Biochemist: A surface rich in arginine, lysine and glutamine is comfortable in water, so a binder has to repay every polar group it buries. That is the problem at this site on a helix-turn-helix DNA binding domain protein from Kocuria.

The target sequence is: MSSADSSSETLGGLTATAAQRDREKREAVQRRNAAIRAARRDGARPADLTRESALHPQMVYRIISAASPEPEAGDVAALAEAARTATTRYEDALTRRNDAIRAAVDDGMKVVEVMEATGLSHQTIHVVRKDATTH

The starting minibinder, 89 residues long, is: MLDKLNEYPPDTQGFILLQVQIDDPDKLVEYLKKNYPEISEEVLESAKNGEDGWVEPLKKKFGKKFYEATPEEVEKKMKEVKKIIKELQ

Modelled complex:
Amino acid sequence: MSSADSSSETLGGLTATAAQRDREKREAVQRRNAAIRAARRDGARPADLTRESALHPQMVYRIISAASPEPEAGDVAALAEAARTATTRYEDALTRRNDAIRAAVDDGMKVVEVMEATGLSHQTIHVVRKDATTH
Amino acid sequence: MLDKLNEYPPDTQGFILLQVQIDDPDKLVEYLKKNYPEISEEVLESAKNGEDGWVEPLKKKFGKKFYEATPEEVEKKMKEVKKIIKELQ
Repeated sequence: MSSADSSSETLGGLTATAAQRDREKREAVQRRNAAIRAARRDGARPADLTRESALHPQMVYRIISAASPEPEAGDVAALAEAARTATTRYEDALTRRNDAIRAAVDDGMKVVEVMEATGLSHQTIHVVRKDATTH
Repeated sequence: MLDKLNEYPPDTQGFILLQVQIDDPDKLVEYLKKNYPEISEEVLESAKNGEDGWVEPLKKKFGKKFYEATPEEVEKKMKEVKKIIKELQ
């Protein structure tokens, strides 16, 4: 059993990991989107991009319609897979964070203490707790 | 403009909000914040950055015509939506 310091560090650490996974997901999504836009400029049809990326067609439409900086050609299928992997890692980190928040509250930690340890808003913690309550 | 959104069919509302995200992401975030308090701050920030996470919690509201549309149906619908938005400006 770790000390109380380890408990507090674990909440902060899990929150920091989720934030890092969110940044990694965002970067992977941006690379995927750039590759989709580059392929579109090179003549790929939206149906081909939908098939290659496995995204819903309305999301492909949004990607190709947005004002675009540039540049990177890339393998649409490979970059879409990388974005799915990064998204899964982020979702896993969120699950671990949220489970730890629920456990801490169940053990008597006050919401204000969870806010201090994680840096999360009261609304976010309320949503996390409400989901556990409905189970 | 978005105060009239509820006058449109649910699937059309989804496509209008998609076009709003393209044109002015801050307006999308304002709308989501006001009308969907269950959406987390993380999802709102991602929507502001042009990401799609905001769609999943609203999937049932927009319905199958929105999220099961074929690429051709999306393209046709978005041409219609662009006309709607232009006429409201």

How do they meet?

Structural biologist: Every structure and effect here is a computed prediction, with no experimental confirmation. Binder Leu18, Ile22, Asp52, Phe66, Pro71, Val74 and Met78 gather around the target stretch from Pro57 to Arg62, with hydrogen bonds from binder Gly50 and Lys82. Binder Glu42 and Glu51 form salt bridges with target Arg97 and Lys25, respectively.

Biochemist: Is the binder mutant L18D with V74L an improvement or a regression?

Structural biologist: A predicted regression, so the start remains the working design. Binder Leu18 and Val74 both rest on target Gln58, and Val74 also on Tyr61. The mutant cannot be placed reliably; burying a carboxylate or crowding this patch could be responsible.

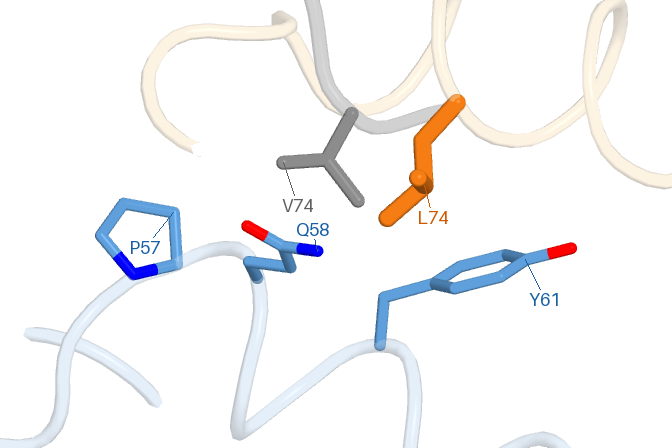
V74L beside target Pro57, Gln58 and Tyr61, with the old side chain gray, the new one orange and target residues blue. Each close-up shows one of several predicted models, with close polar atoms joined by dashes; the description keeps to bonds found in a majority of the models.

Biochemist: Does D52P with K82E compromise binding?

Structural biologist: Yes, it is predicted to, leaving no dependable complex. Binder Asp52 lies against target Met59, and binder Lys82 hydrogen-bonds to target Tyr61. Proline may strain its helix, while glutamate reverses a charge, but their effects cannot be separated.

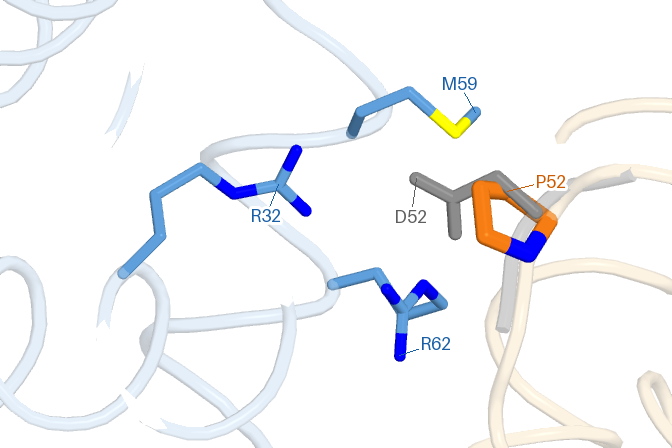
D52P overlaid on the earlier pose, with target Arg32, Met59 and Arg62.

Biochemist: Would G50D with E51K make a better or a worse binder?

Structural biologist: Neither; predicted binding stays comparable, and the pair is not kept. Binder Asp50 retains the backbone hydrogen bond to target Arg62 and, in a shifted pose, adds salt bridges to Arg37 and Arg62. But binder Lys51 gives up the bridge to target Lys25 and sits against positive Arg26, perhaps cancelling the gain.

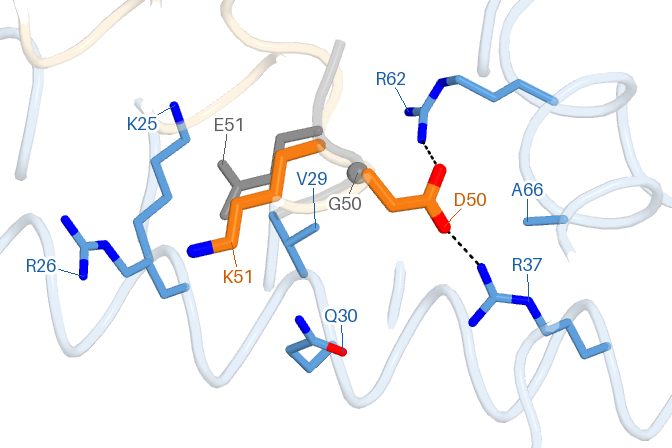
G50D and E51K with target Lys25, Arg26, Arg37 and Arg62.

Biochemist: Is E41D with N49W a step forward or back?

Structural biologist: A large predicted step forward, and it becomes the working design. Both original residues only graze the target. The shorter binder Asp41 hydrogen-bonds to target Ser121 and makes a backbone hydrogen bond with Gln123, as binder Ile39 now does too. Binder Trp49 lies on target Arg26, and a broad aromatic ring suits arginine well. Either mutation or both could supply the gain.

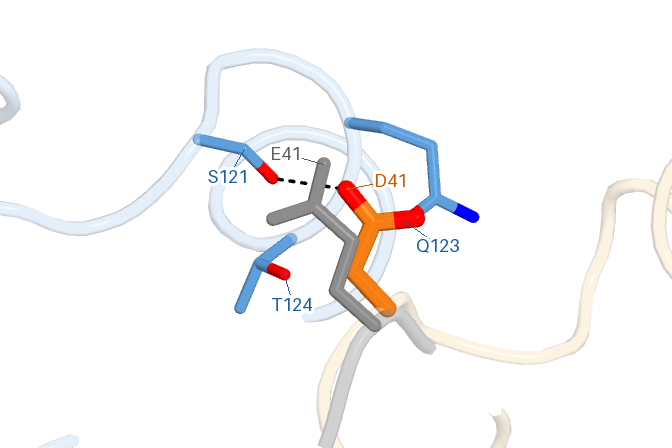
E41D with target Ser121, Gln123 and Thr124.

Biochemist: Does Q21Y with P71L weaken binding?

Structural biologist: Yes, in the prediction. Binder Tyr21 rests on target Arg62 as the glutamine does, and binder Leu71 reaches target Val60 and Tyr61 but leaves Ala47. Elsewhere, binder Ile39 and Asp41 lose their backbone bonds to target Gln123, which may outweigh the new packing.

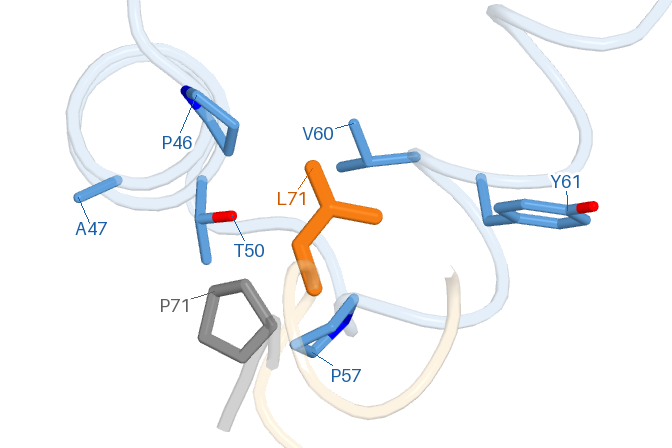
P71L with target Pro46, Ala47, Pro57, Val60 and Tyr61.

Biochemist: Do E42W and V74T give a better or a worse binder?

Structural biologist: A far worse one, as modelled, with no clear placement. Tryptophan cannot replace the salt bridge from binder Glu42 to target Arg97. Threonine, meanwhile, puts a hydroxyl where binder Val74 offers a nonpolar surface to target Pro57, Gln58 and Tyr61.

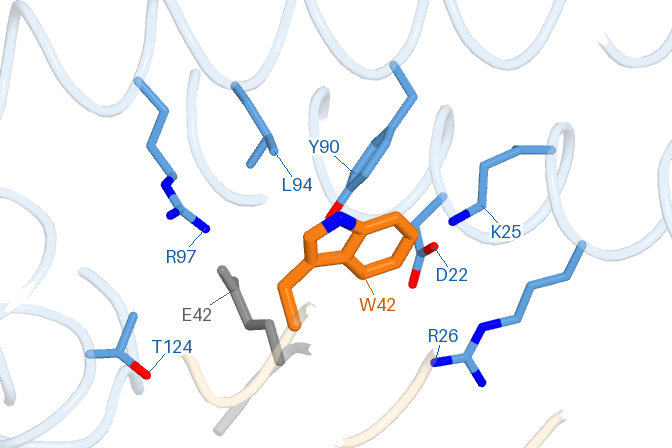
E42W overlaid on the earlier pose, with target Tyr90, Leu94, Arg97 and Thr124.

Biochemist: And E42N with E75K, improvement or regression?

Structural biologist: A large predicted regression, again without a trustworthy pose. Binder Glu75 has no stable target contact, whereas Asn42 lacks the charge that pairs with target Arg97. That makes the salt bridge the likelier cause, though neither mutant at this position isolates it.

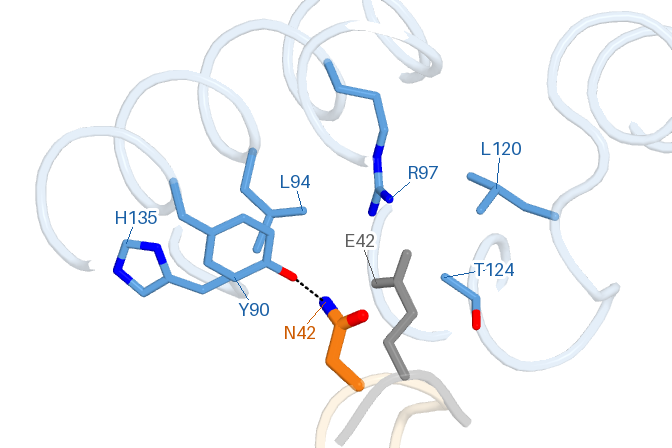
E42N with target Tyr90, Leu94, Arg97 and Thr124.

Biochemist: Does I22Y with E75L compromise the working design?

Structural biologist: Yes, predicted binding falls sharply, and the arrangement becomes uncertain. Binder Ile22 fits against target Tyr61, Arg62 and Ser65, where a tyrosine may be too bulky. Binder Leu75 also replaces a charge with a greasy side chain, which could contribute.

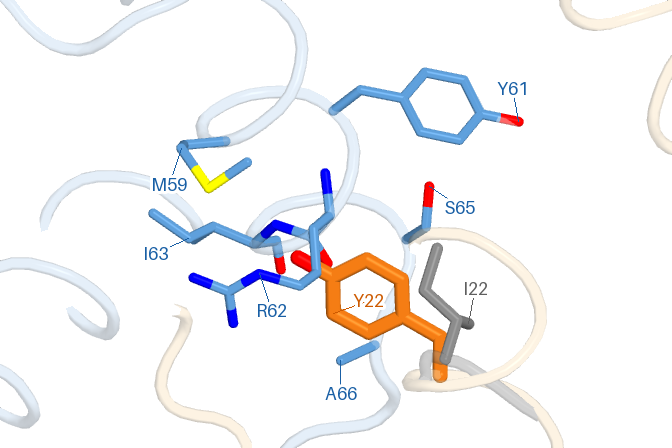
I22Y overlaid on the earlier pose, with target Tyr61, Arg62 and Ser65.

Biochemist: Is the binder better or worse with E51D and A69V?

Structural biologist: Better, by prediction, and both are carried forward. Binder Glu51 pairs with target Lys25 and Arg26 but lies near negative Asp22. The shorter aspartate keeps the Lys25 bridge without that close approach, plausibly easing repulsion. Binder Val69 only brushes target Pro57 and Gln58. Binder Leu18 and Trp49 also gain packing on target Met59 and Val29, respectively.

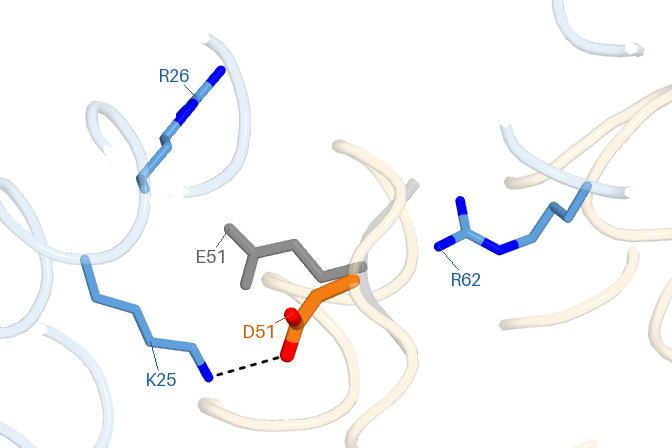
E51D with target Lys25, Arg26 and Arg62.

Biochemist: Is I39L with W49F a gain or a loss?

Structural biologist: A large computed loss. Binder Phe49 stays on target Arg26 and adds a backbone hydrogen bond to Gln30, but the smaller ring leaves Val29. Binder residues 39 and 41 also lose their backbone bonds to target Gln123, so the cost could arise at either patch.

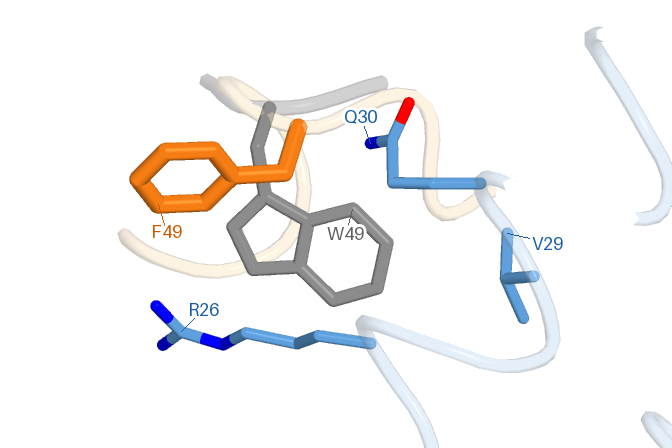
W49F with target Arg26, Val29 and Gln30.

Biochemist: Does binding suffer with F15N and D41M?

Structural biologist: Yes, severely in the prediction, which settles on no reliable complex. Methionine cannot reproduce the side-chain hydrogen bonding that binder Asp41 offers target Ser121. Binder Phe15 hardly reaches target Gln58, but its ring may support the binder's own fold.

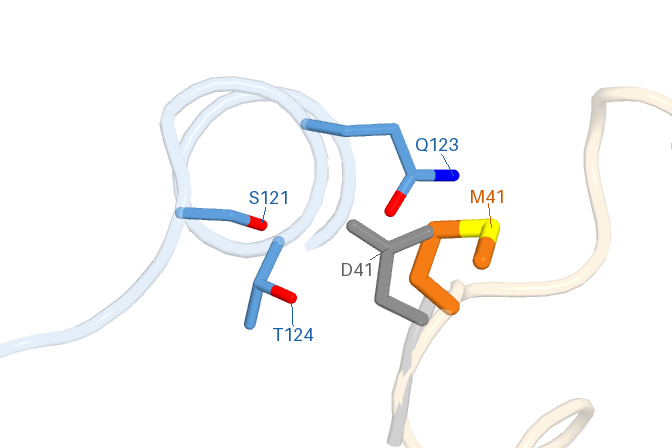
D41M overlaid on the earlier pose, with target Ser121, Gln123 and Thr124.

Biochemist: Would I22A with P71Q bind better or worse?

Structural biologist: Far worse is the expectation, and the pose is unresolved. Alanine trims binder Ile22 where it meets target Tyr61, Arg62 and Ser65. Glutamine replaces the compact ring of binder Pro71, seated on target Pro46, Ala47 and Pro57, with a flexible polar chain. This mutant alone cannot apportion the loss.

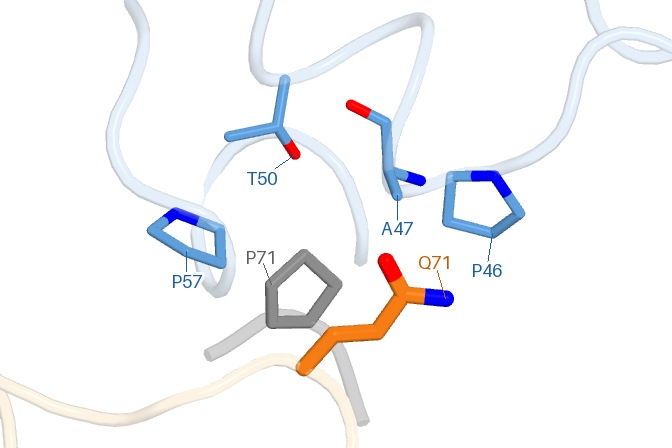
P71Q overlaid on the earlier pose, with target Pro46, Ala47, Thr50 and Pro57.

Biochemist: Is S40H with P71A an improvement or a regression?

Structural biologist: A large regression, as computed. Binder His40 keeps the serine's contact with target Val127, while binder Ala71 no longer reaches target Pro57. Packing on target Met59 and Val29 also thins, and binder Asp41 loses its backbone bond to target Gln123, suggesting a general loosening.

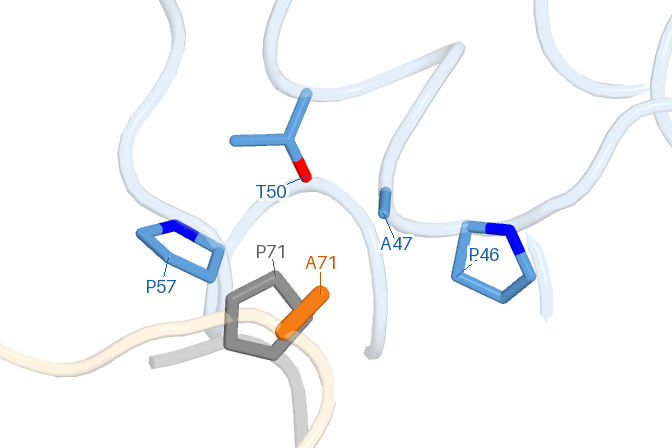
P71A with target Pro46, Ala47, Thr50 and Pro57.

Biochemist: Does D51Q with P71K compromise binding?

Structural biologist: Yes, the predicted drop is large, with no credible docking. Neutral binder Gln51 cannot form the salt bridge to target Lys25, and binder Lys71 brings a long, charged chain to a mostly nonpolar patch. Both are plausible liabilities.

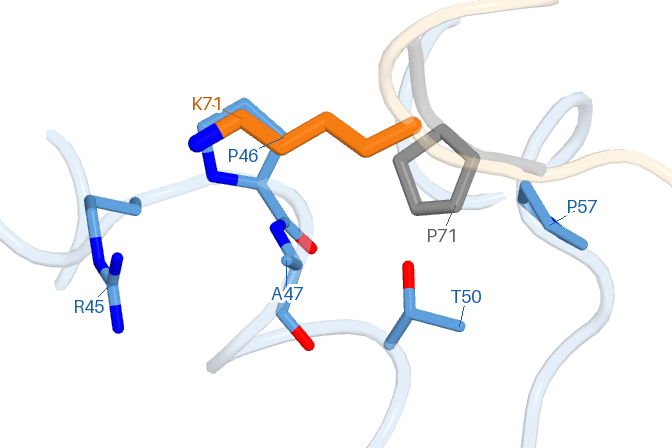
P71K overlaid on the earlier pose, with target Arg45, Pro46, Ala47 and Pro57.

Biochemist: Do Q19Y and I22A make a better or a worse binder?

Structural biologist: A better one in the prediction, so both join the working design. Binder Tyr19 makes no lasting target contact. Binder Ala22 leaves target Tyr61 and Arg62 and nestles against Ser65 and Ala66. Binder Gln21 gains a hydrogen bond to target Arg62, and binder Phe15 settles onto target Gln58, perhaps because alanine allows a closer fit. This also points to P71Q as the trouble in the earlier I22A mutant.

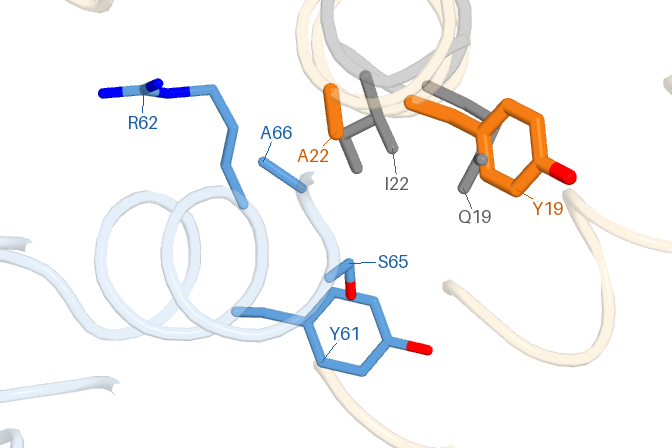
I22A and Q19Y with target Tyr61, Arg62, Ser65 and Ala66.

Biochemist: Is Q21A with V69Y an advance or a setback?

Structural biologist: A predicted setback. Binder Ala21 still touches target Arg62 but loses the hydrogen bond, and binder Tyr69, despite its size, only skims target Pro57 and Gln58. Binder Ile39 and Asp41 lose their backbone bonds to target Gln123, and binder Ser40 leaves target Val127.

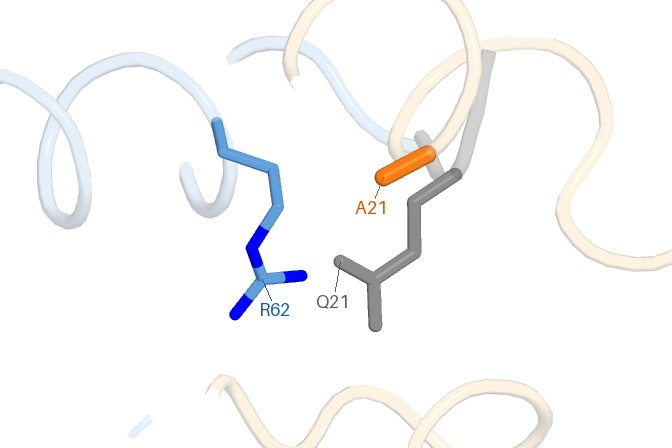
Q21A with target Arg62.

Biochemist: Does F15L with D51L impair binding?

Structural biologist: Yes, greatly, as modelled, and no convincing pose emerges. Binder Leu51 is close to aspartate in shape but offers target Lys25 no opposite charge. Binder Leu15 also removes an aromatic face from beside target Gln58, so the charge may not be the whole story.

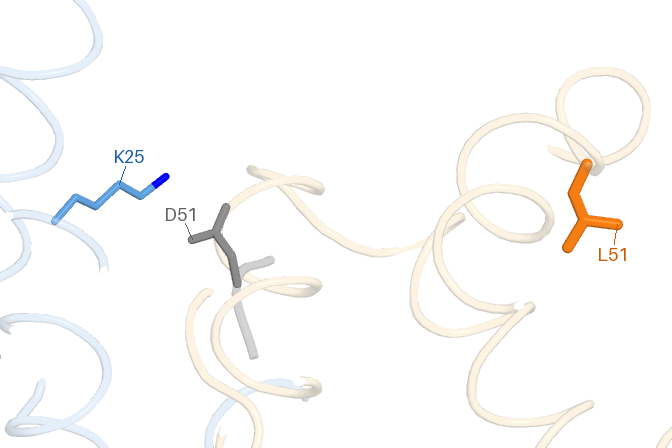
D51L overlaid on the earlier pose, with target Lys25.

Biochemist: Is the binder better or worse with F15L and F66L?

Structural biologist: Far worse, by prediction. Yet both binder leucines still lie against target Gln58, and Leu66 keeps the backbone hydrogen bond. Binder Glu42 and Val55 lose packing on target Thr124 and Met59, while other contacts appear. These changes do not readily explain so large a drop; the rings may help shape the binder.

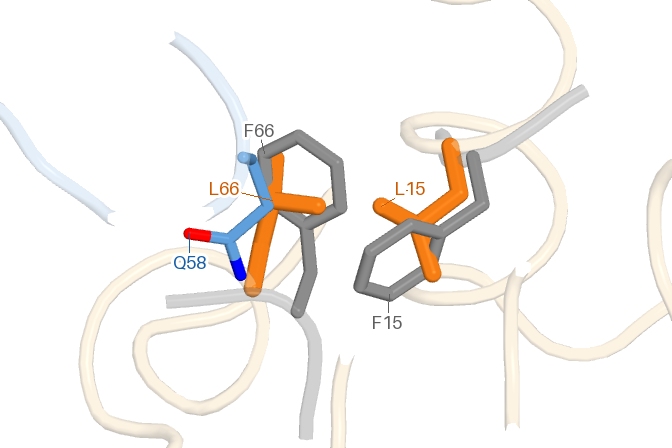
F66L and F15L with target Gln58.

Biochemist: Is A22D with T70S an improvement or a regression?

Structural biologist: A large predicted regression. Binder Asp22 loses the alanine's fit against target Ser65 and Ala66 and only grazes Arg62, forming no salt bridge. Binder residue 70 scarcely meets target Pro57 in either form, so the aspartate seems the likelier cause.

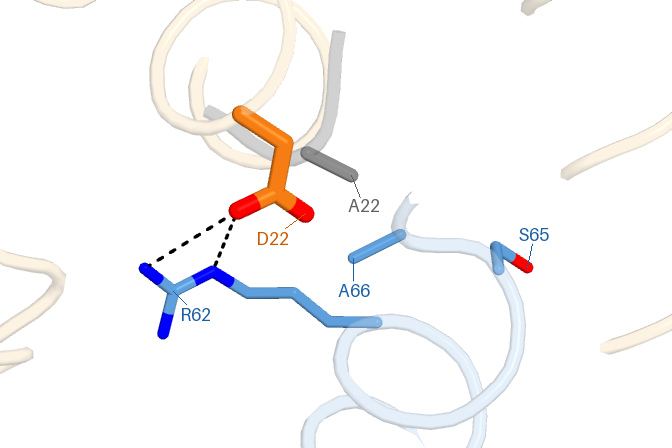
A22D with target Arg62, Ser65 and Ala66.

Biochemist: Which design comes out best overall?

Structural biologist: The one carrying Q19Y, I22A, E41D, N49W, E51D and A69V. It is predicted to bind far better than the start, with a confidently modelled interface.

Its sequence is: MLDKLNEYPPDTQGFILLYVQADDPDKLVEYLKKNYPEISDEVLESAKWGDDGWVEPLKKKFGKKFYEVTPEEVEKKMKEVKKIIKELQ

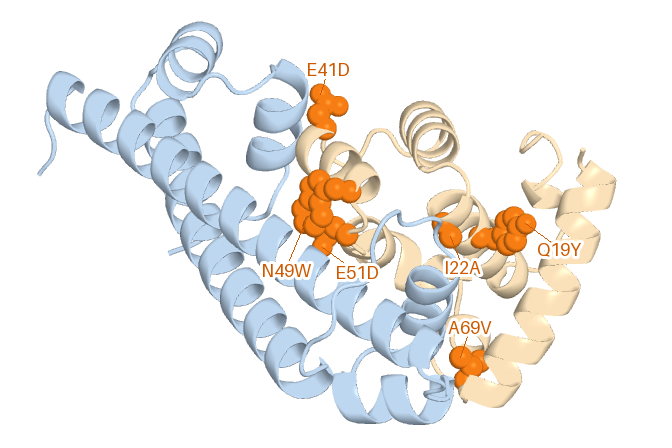
The final complex, with the target pale blue, the binder pale orange and side chains that differ from the start as orange spheres.

Biochemist: What does this target want from a binder?

Structural biologist: The predictions favor nonpolar packing around target Pro57, Gln58, Met59 and Tyr61, from binder Phe15, Leu18, Val55, Phe66, Pro71, Val74 and Met78. Alongside, they favor a small binder residue at 22 against target Ser65 and Ala66, and a hydrogen-bonding glutamine at 21 for target Arg62. A broad ring, binder Trp49, covers target Lys25, Arg26 and Val29. Acids suit positions with a specific partner: binder Asp41 for target Ser121, Glu42 for target Arg97 and Asp51 for target Lys25.

They disfavor removing those acids, replacing binder Pro71, shrinking the rings at 15, 49 and 66, or placing aspartate at 18 or 22 or tyrosine at 22. Losing backbone hydrogen bonds to target Gln123 also repeatedly accompanies weaker predicted binding. Because the mutations come in pairs, each preference at a single position remains an inference.